# Substitution by substitution: a nanobody against a TetR/AcrR regulator

The target is a TetR/AcrR family transcriptional regulator from Dermacoccaceae.

Target sequence: MRHARQYLAAGTSAAVPDVGVVLVTERTEKGELDSARARLLEAARDAFADKGFFGTTTRDISAAAGMSPAAVYVHHRSKEAMLYEISLTGHRDILQRIRAVPTKDPALALREMVRQFVLSHAEGHTTARVVNYELGALSAEHRAEIDGLRHEIQASFRDLIAAGARAGVFGCDDIGMTANAIMGMGIDVARWYHDPSAGSGRRGGSWSPGQVAEHHARMALHMVSAH

Starting nanobody, numbered sequentially rather than by an antibody scheme: QVQLVESGGGLVQAGGSLRLSCAASGSLKDFLFVGWYRQAPGKQRELVAAINIRGRTNYADSVKGRFTLSRDNAKNTVYLQMNSLKPEDTAVYYCNVISGPEYWGQGTQVTVSS

Here is the predicted structure of the unmutated complex.
């Protein structure tokens, strides 16, 4: 945090750290608390993506974040609460990306919607692995909320393909299954994109996130052009 | 790097015909989707005609029976034959190609005088 510039401009007294600057200390303490909370979430995300939810302890998370085990519970109610927040944020981010795509022209929209969906899974593959593969560890109440968001994401693809079919732009026999296939291929990118042995080739020949997204958009357009 | 070059626009009397061409240069794998769009002054761009990789065509209701879209894959070129032109067809016409990446031409003016 670089609030020291404001301090230096406002006060000539930099001698006594924490006591004489209550207002600035209060803002700084809130900023540090938010930063600590964010570091714990990142550590949890990385550990869940690497070892799974059940293979990760709160001690693993606190150690990775440079904090004591007790500090986890200052910021988060439980390990499951951290998974829920990661999942909620991740699904909301994907839905926002998808909904930002203009849908007036179905072929242009499908291309861009698939691009954005796949980019999120390639560029954010660590988060994407957690939000797609650790669902079983959520509480029933949290799982139901996340399932609602997953349904909205699927509906965005399904409704677009249906609109293109009604307009005569797409020739697609089963809209629901086609939408699921497109999404399934895009989700699986999170599994293999970070793994050199899984088909992305050598590091020097690896596909960029943009190359993967572009290829998946091409496949999706073929799939909706069955006739 | 793909570039689209449109040609064939111009001034024509109502009832006349024009043929627009959109030629692709560079390495283009497929014409997965080809769309001709038009934009009249003060209006939003609209899809006029489209053809997919299977040859399925789709036309705006306002041009059905008058416009015909075709393609020549050997020449990487698509054509829009516009017959029985009306003053309301006056617009800038844009070629759009999706081959994975999305490409647009610079536009060609069509003006139909009464």
């Amino acid at each position: 945090m670089r609030h020291a510039r404001q301090y230096l401009a406002a006060g000539t007294s930099a001698a006594v750290p924490d006591v004489g600057v209550v207002l600035v200390t209060e803002r700084t303490e809130k900023g540090e608390l938010d930063s600590a909370r964010a570091r714990l979430l990142e550590a949890a995300r990385d550990a869940f993506a690497d070892k799974g939810f059940f293979g990760t302890t709160t001690r693993d998370i606190s150690a990775a974040a440079g904090m004591s085990p007790a500090a986890v519970y200052v910021h988060h109610r439980s390990k499951e609460a951290m998974l829920y927040e990661i999942s909620l944020t991740g699904h909301r981010d994907i839905l926002q990306r998808i909904r930002a795509v203009p849908t007036k022209d179905p072929a242009l929209a499908l291309r861009e919607m698939v691009r954005q969906f796949v980019l999120s899974h390639a560029e954010g593959h660590t988060t994407a692995r957690v939000v797609n593969y650790e669902l079983g560890a959520l509480s029933a109440e949290h799982r139901a909320e996340i399932d609602g968001l997953r349904h909205e994401i699927q509906a965005s693809f399904r409704d677009l393909i249906a609109a293109g079919a009604r307009a005569g732009v797409f020739g697609c026999d089963d809209i629901g299954m086609t939408a699921n296939a497109i999404m399934g291929m895009g989700i699986d990118v999170a599994r293999w994109y970070h793994d050199p042995s899984a088909g992305s080739g050598r590091r020097g020949g690896s596909w960029s996130p943009g190359q993967v997204a572009e290829h998946h958009a091409r496949m999706a357009l073929h799939m909706v052009s069955a006739h | 790097q793909v570039q689209l070059v449109e040609s064939g626009g111009g001034l024509v009397q109502a009832g006349g015909s024009l043929r627009l061409s959109c030629a692709a240069s560079g390495s283009l794998k497929d014409f997965l989707f080809v769309g001709w769009y038009r934009q009249a002054p003060g209006k939003q761009r609209e899809l006029v005609a489209a053809i997919n990789i299977r040859g399925r065509t789709n036309y705006a209701d306002s041009v059905k029976g008058r416009f015909t879209l075709s393609r020549d894959n050997a020449k990487n070129t698509v054509y829009l034959q516009m017959n029985s032109l009306k003053p309301e067809d006056t617009a800038v016409y844009y070629c759009n190609v999706i081959s994975g990446p999305e490409y647009w031409g610079q536009g060609t003016q069509v003006t139909v005088s009464s």

All structures and binding outcomes here are computed predictions, and none has been measured at the bench.

## Design 1: p.Pro101Asp

The p.Pro101Asp variant is predicted to bind far less tightly than the starting design, which remains the current lead. Pro101, in the binder's CDR3 loop, rests against target Glu214. With aspartate there, the nanobody cannot be placed on the target with any confidence.

Aspartate brings a negative charge toward an acidic neighbour, and it also removes the ring that restrains the loop's backbone. Either change could be responsible.

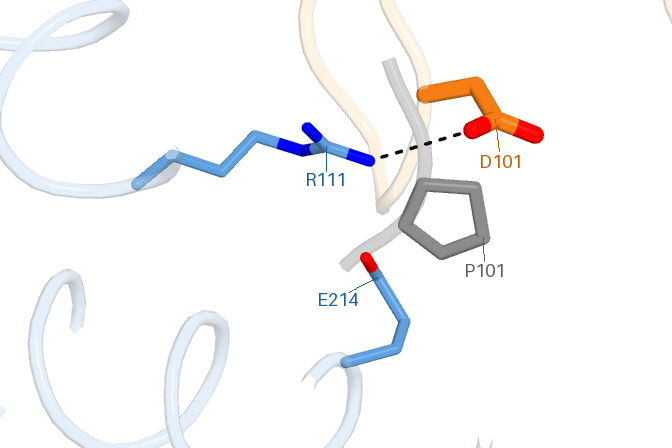
The p.Pro101Asp site beside target Arg111 and Glu214, with the old side chain in gray, the new one in orange and target residues in blue. Here and below, any dashes link polar atoms that lie close in one sampled model; only those that persist from model to model count as bonds in the text.

## Design 2: p.Ile53Arg

The predicted effect of p.Ile53Arg on target engagement is a steep drop from the current lead. The binder's Ile53, in CDR2, only grazes target His222 and Ser225, yet the arginine variant has no reliable binding pose.

Such light contacts do not explain so large a loss. A long, charged side chain may be hard to accommodate here, or isoleucine may help shape the loop. Ile53 stays.

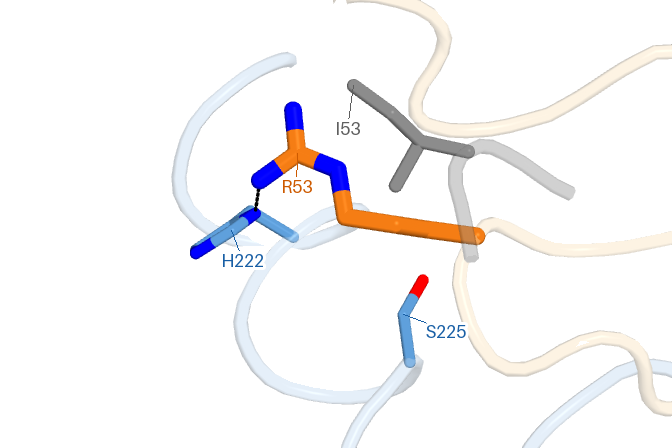
A close view of p.Ile53Arg with target His222 and Ser225.

## Design 3: p.Ser99Gln

Putting p.Ser99Gln on the binder sends predicted binding sharply down from the current lead. Ser99 in CDR3 makes only glancing contact with target Arg218, and with glutamine the arrangement of the complex becomes uncertain.

Both side chains are polar and neutral, so glutamine's extra length is a plausible culprit, although no contact demonstrates this. The substitution is dropped.

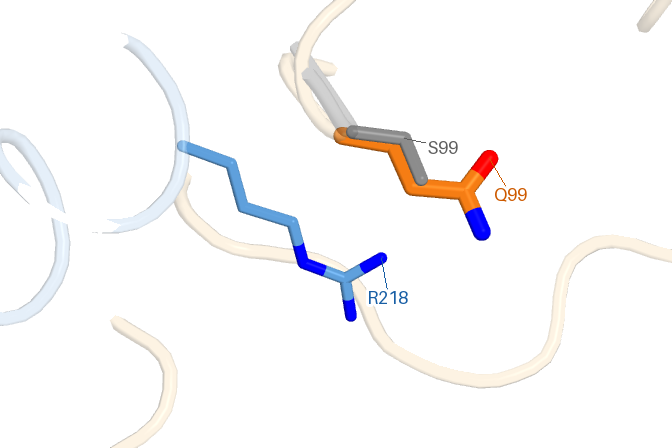
The p.Ser99Gln substitution next to target Arg218.

## Design 4: p.Glu102Lys

Against the target, the p.Glu102Lys variant is predicted to perform worse than the current lead. Glu102 in the binder's CDR3 lies against target Leu108 and Arg111 and forms a salt bridge with the arginine. Lysine touches the same residues but places a positive charge beside Arg111, a likely source of repulsion.

The rest of the interface shifts too. Binder Asp30 gains a salt bridge to target Arg218, while binder Tyr37 and Asn52 gain hydrogen bonds to target Asp105 and the Val169 backbone, respectively. Meanwhile, binder Asn58, Pro101 and Trp104 lose their respective contacts with target Gly168, Glu214 and Leu108. Lysine is not kept.

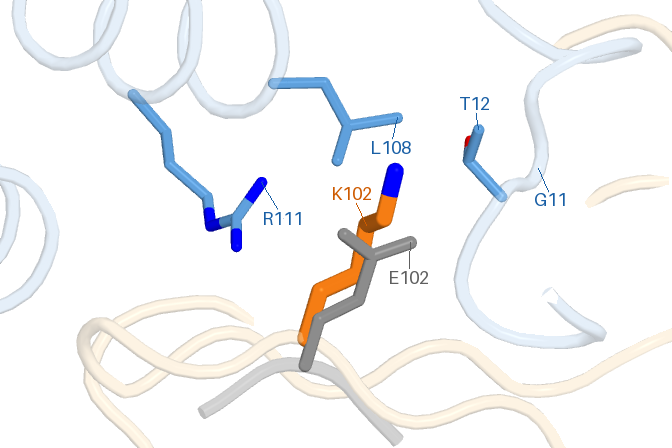
The p.Glu102Lys site with target Gly11, Thr12, Leu108 and Arg111, showing the old binder overlaid on the new pose.

## Design 5: p.Ser99Trp

Carrying p.Ser99Trp, the nanobody is expected to bind more weakly than the current lead. Where its serine just brushes target Arg218, tryptophan packs against that residue, and a backbone hydrogen bond to it appears. Elsewhere, the binder's framework residue Tyr37 loses contact with target Leu108.

Making room for the large ring may cost more than the local contacts return. Size cannot be the whole story, since the smaller glutamine fares worse still. The starting design keeps the lead.

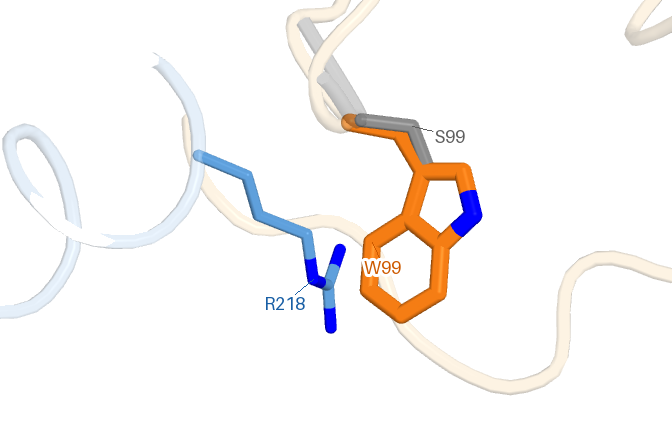
A close view of p.Ser99Trp with target Arg218.

## Design 6: p.Leu32Arg

Summed up briefly, the prediction for p.Leu32Arg is far worse than for the current lead. Leu32 in the binder's CDR1 nestles against target Arg218, Leu221 and His222. With arginine in its place, no convincing complex emerges.

Leucine suits a surface that includes another leucine and the hydrocarbon stem of an arginine. The replacement probably spoils that nonpolar fit while bringing like charges together, and it is discarded.

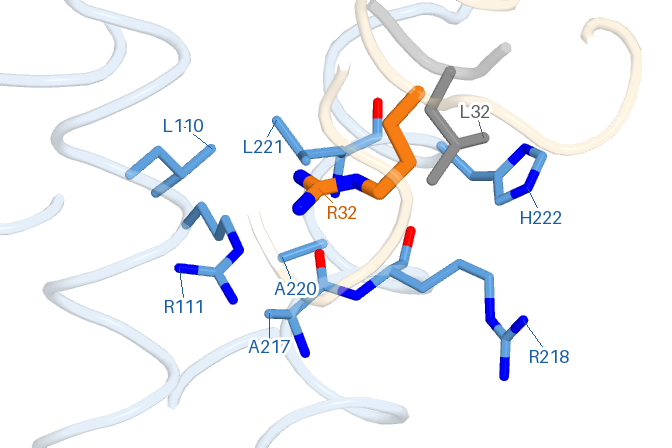
The p.Leu32Arg variant laid onto the earlier design's pose, among target residues including Arg111, Arg218, Leu221 and His222.

## Design 7: p.Glu102Val

The p.Glu102Val variant is predicted to bind more tightly than the current lead, and takes its place. Valine gives up the salt bridge to target Arg111 but still packs against both Leu108 and Arg111. In CDR2, binder Arg56 moves its packing from target His227 to Gly168, which binder Asn58 no longer touches.

The salt bridge is evidently dispensable in these predictions. Taken with the lysine result, this suggests that compact nonpolar packing suits the position better than either charge, with positive charge the least welcome.

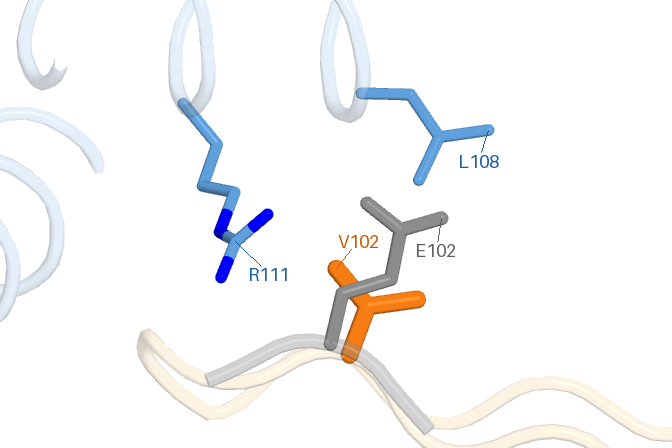
The p.Glu102Val substitution beside target Leu108 and Arg111.

## Design 8: p.Gly100Pro

The modelled effect of p.Gly100Pro is reduced engagement relative to the current lead, which now carries Val102. Gly100 in the binder's CDR3 makes a backbone hydrogen bond to target Arg111. Proline preserves that bond and adds packing against target Arg111, Glu214, Ala217 and Arg218.

The contacts alone do not account for the decline. Glycine can adopt backbone angles that proline cannot, so the ring may strain the loop or crowd the site. Gly100 stays.

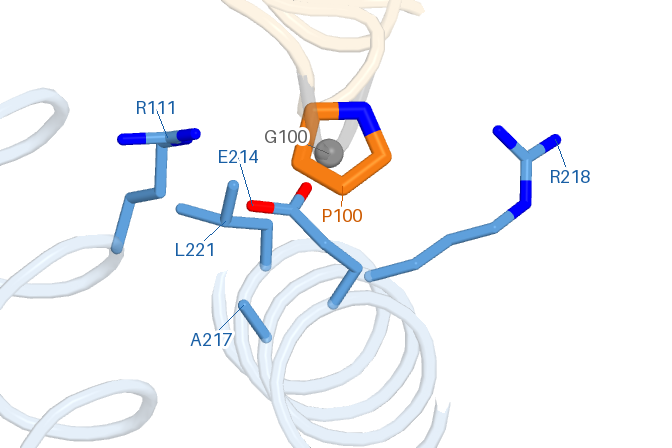
The p.Gly100Pro site with target Arg111, Glu214, Ala217, Arg218 and Leu221.

## Design 9: p.Phe33Gly

With p.Phe33Gly on the binder, predicted binding is down against the current lead. Phe33 in CDR1 covers a hydrophobic patch formed by target Ala107, Val169, Phe170 and Leu221. Glycine makes no lasting contact with the target, and binder Arg56 also loses its packing against target Gly168.

The aromatic ring bridges helix and loop residues of the target, and removing it probably leaves that greasy surface poorly covered. Phe33 is retained.

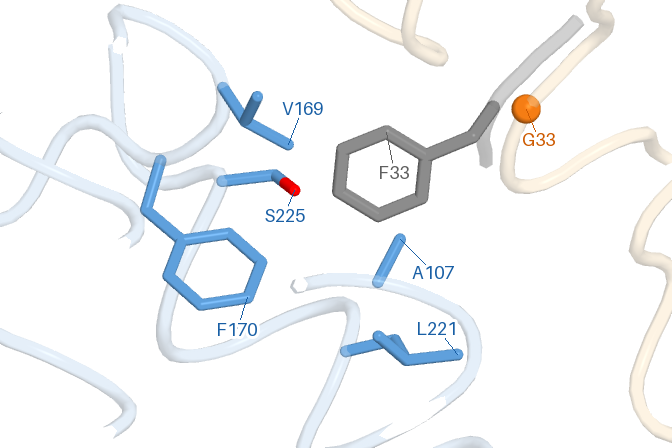
The p.Phe33Gly substitution among target Ala107, Val169, Phe170, Leu221 and Ser225.

## Design 10: p.Ile98Gly

Against the target, p.Ile98Gly is predicted to perform far worse than the current lead. The binder's Ile98, in CDR3, sits on target Ala107 and Leu108, whereas the glycine variant finds no dependable docking position.

Glycine both strips away a branched hydrophobic side chain and loosens the backbone. Isoleucine may therefore serve as an anchor, a brace for the loop or both, and it stays.

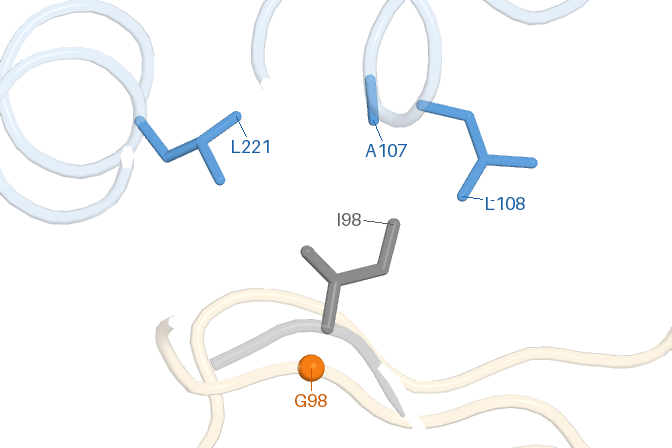
The p.Ile98Gly variant superimposed on the earlier design's pose, with target Ala107, Leu108 and Leu221.

## Design 11: p.Leu32Tyr

Carrying p.Leu32Tyr, the binder has weaker computed binding than the current lead. Tyrosine touches the same target residues as leucine: Arg218, Leu221 and His222. However, binder Ser99 loses the backbone hydrogen bond to target Arg218 that it makes in the current lead. Binder Arg56 also shifts from target Gly168 back to His227, and binder Asn58 returns to Gly168.

The larger ring may fit only by nudging the rest of the interface out of place. Tyrosine is not carried forward.

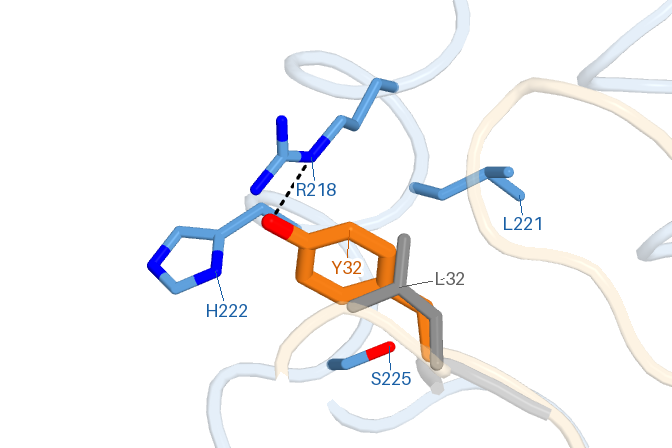
A close view of p.Leu32Tyr with target Arg218, Leu221, His222 and Ser225.

## Design 12: p.Ser99Gly

In a word, the prediction for p.Ser99Gly is better, and Gly99 joins Val102 in the current lead. Serine and glycine at this CDR3 position both make a backbone hydrogen bond to target Arg218, so the contacts offer no direct explanation.

Glycine may let the loop settle more comfortably against the target. That would fit the losses seen when glutamine and tryptophan add bulk here in the starting design.

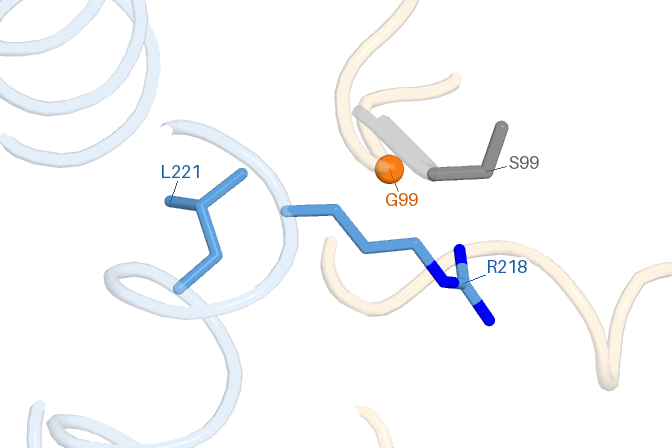
The p.Ser99Gly site beside target Arg218 and Leu221.

## Design 13: p.Asp30Glu

The p.Asp30Glu substitution leaves predicted target engagement comparable to the current lead's. Asp30 in the binder's CDR1 makes a backbone hydrogen bond to target Arg218, and glutamate does the same.

The charge is conserved, and a bond made through the backbone need not depend on side-chain length, which may be why the change is tolerated. The current lead keeps Asp30.

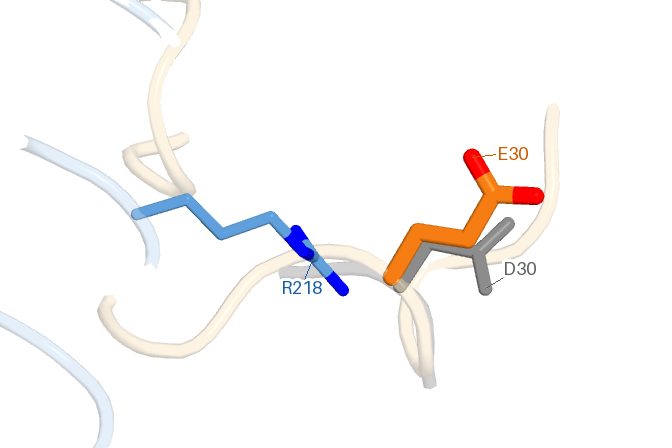
The p.Asp30Glu substitution next to target Arg218.

## Design 14: p.Gly100Leu

Placing p.Gly100Leu on the binder takes predicted binding far below the current lead's. Glycine hydrogen bonds through its backbone to target Arg111, but the leucine variant yields no trustworthy pose in which to assess contacts.

Proline and leucine both fall short here. A reasonable inference is that this part of CDR3 lies too close to the target's helices for a bulky side chain, or needs glycine's backbone freedom. Gly100 stays again.

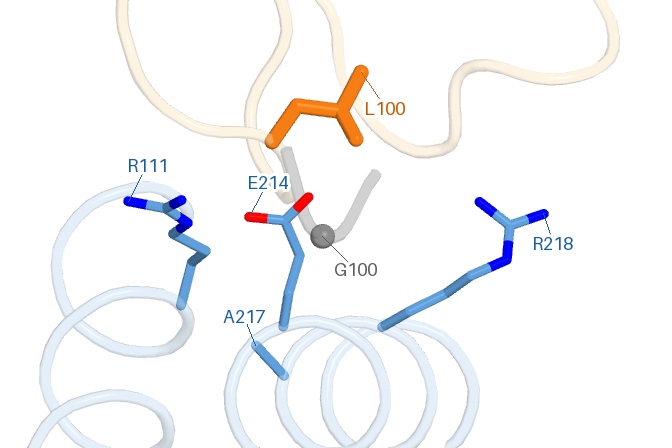
The p.Gly100Leu variant laid onto the earlier design's pose, with target Arg111, Glu214, Ala217 and Arg218.

## Design 15: p.Leu32Val

The p.Leu32Val variant is predicted to bind more tightly than the current lead, and is carried forward. By this stage binder Leu32 packs against target Leu221 and His222, and valine keeps those contacts.

The differences lie elsewhere. Binder Asn52 switches its hydrogen bond from the backbone of target Val169 to that of His227, and binder Arg54 gains packing against target Ala226. Binder Tyr37 loses its hydrogen bond to target Asp105, and binder Arg56 loses contact with target Val169. A shorter nonpolar side chain may let the nanobody seat itself more favorably, consistent with the poorer results for the larger tyrosine and arginine.

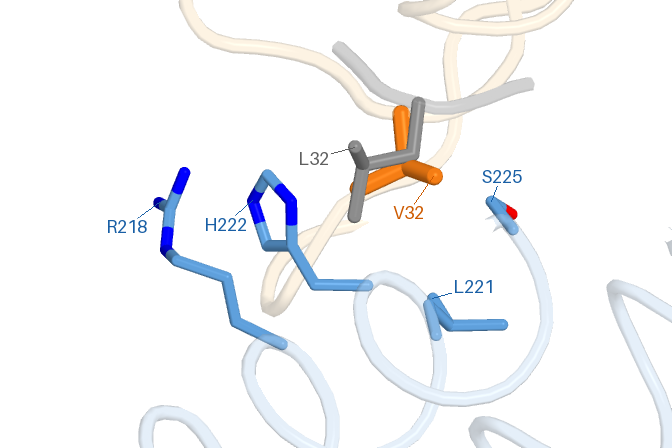
The p.Leu32Val site with target Arg218, Leu221, His222 and Ser225.

## The final design

The best design overall is p.Leu32Val + p.Ser99Gly + p.Glu102Val. It is predicted to bind far better than the starting nanobody, and its interface is modelled with confidence.

Final sequence: QVQLVESGGGLVQAGGSLRLSCAASGSLKDFVFVGWYRQAPGKQRELVAAINIRGRTNYADSVKGRFTLSRDNAKNTVYLQMNSLKPEDTAVYYCNVIGGPVYWGQGTQVTVSS

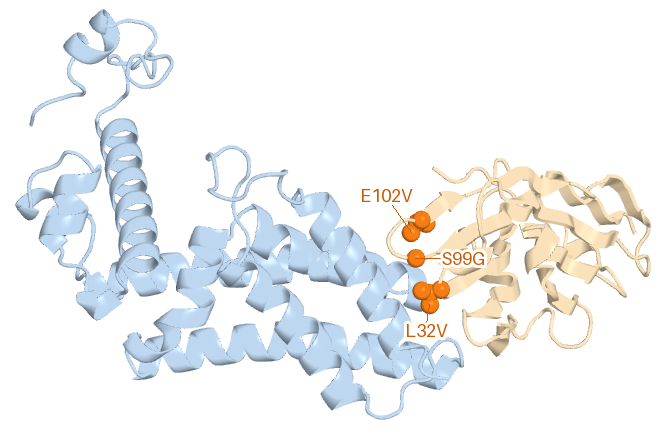
The whole final complex, with the target in pale blue, the binder in pale orange and the side chains that differ from the start as orange spheres.

## What this target wants from a binder

The predictions favor nonpolar side chains facing the target's helices. Binder Phe33 covers target Ala107 and Leu221 along with loop residues Val169 and Phe170, while binder Ile98 and Val102 meet target Leu108 and Arg111. At binder position 32, facing target Leu221 and His222, compact valine does best of the residues tried. Glycine is preferred at binder positions 99 and 100, even over residues that add contacts.

Around this core, binder Tyr37 and Trp104 pack against target Leu108, and binder Asn52, Arg54 and Arg56 hydrogen bond to the target's tail at Ser225 and His227. These positions are never varied, so their preferences remain open. Binder position 30 accepts either acidic residue.

The predictions argue against positive charge at binder positions 32, 53 and 102, tyrosine at 32, and aspartate in place of Pro101. They also disfavor cutting Phe33 or Ile98 back to glycine. Overall, they favor a binder that keeps those hydrophobic anchors along with Ile53 and Pro101, uses small nonpolar side chains at 32 and 102, and leaves 99 and 100 free of bulk.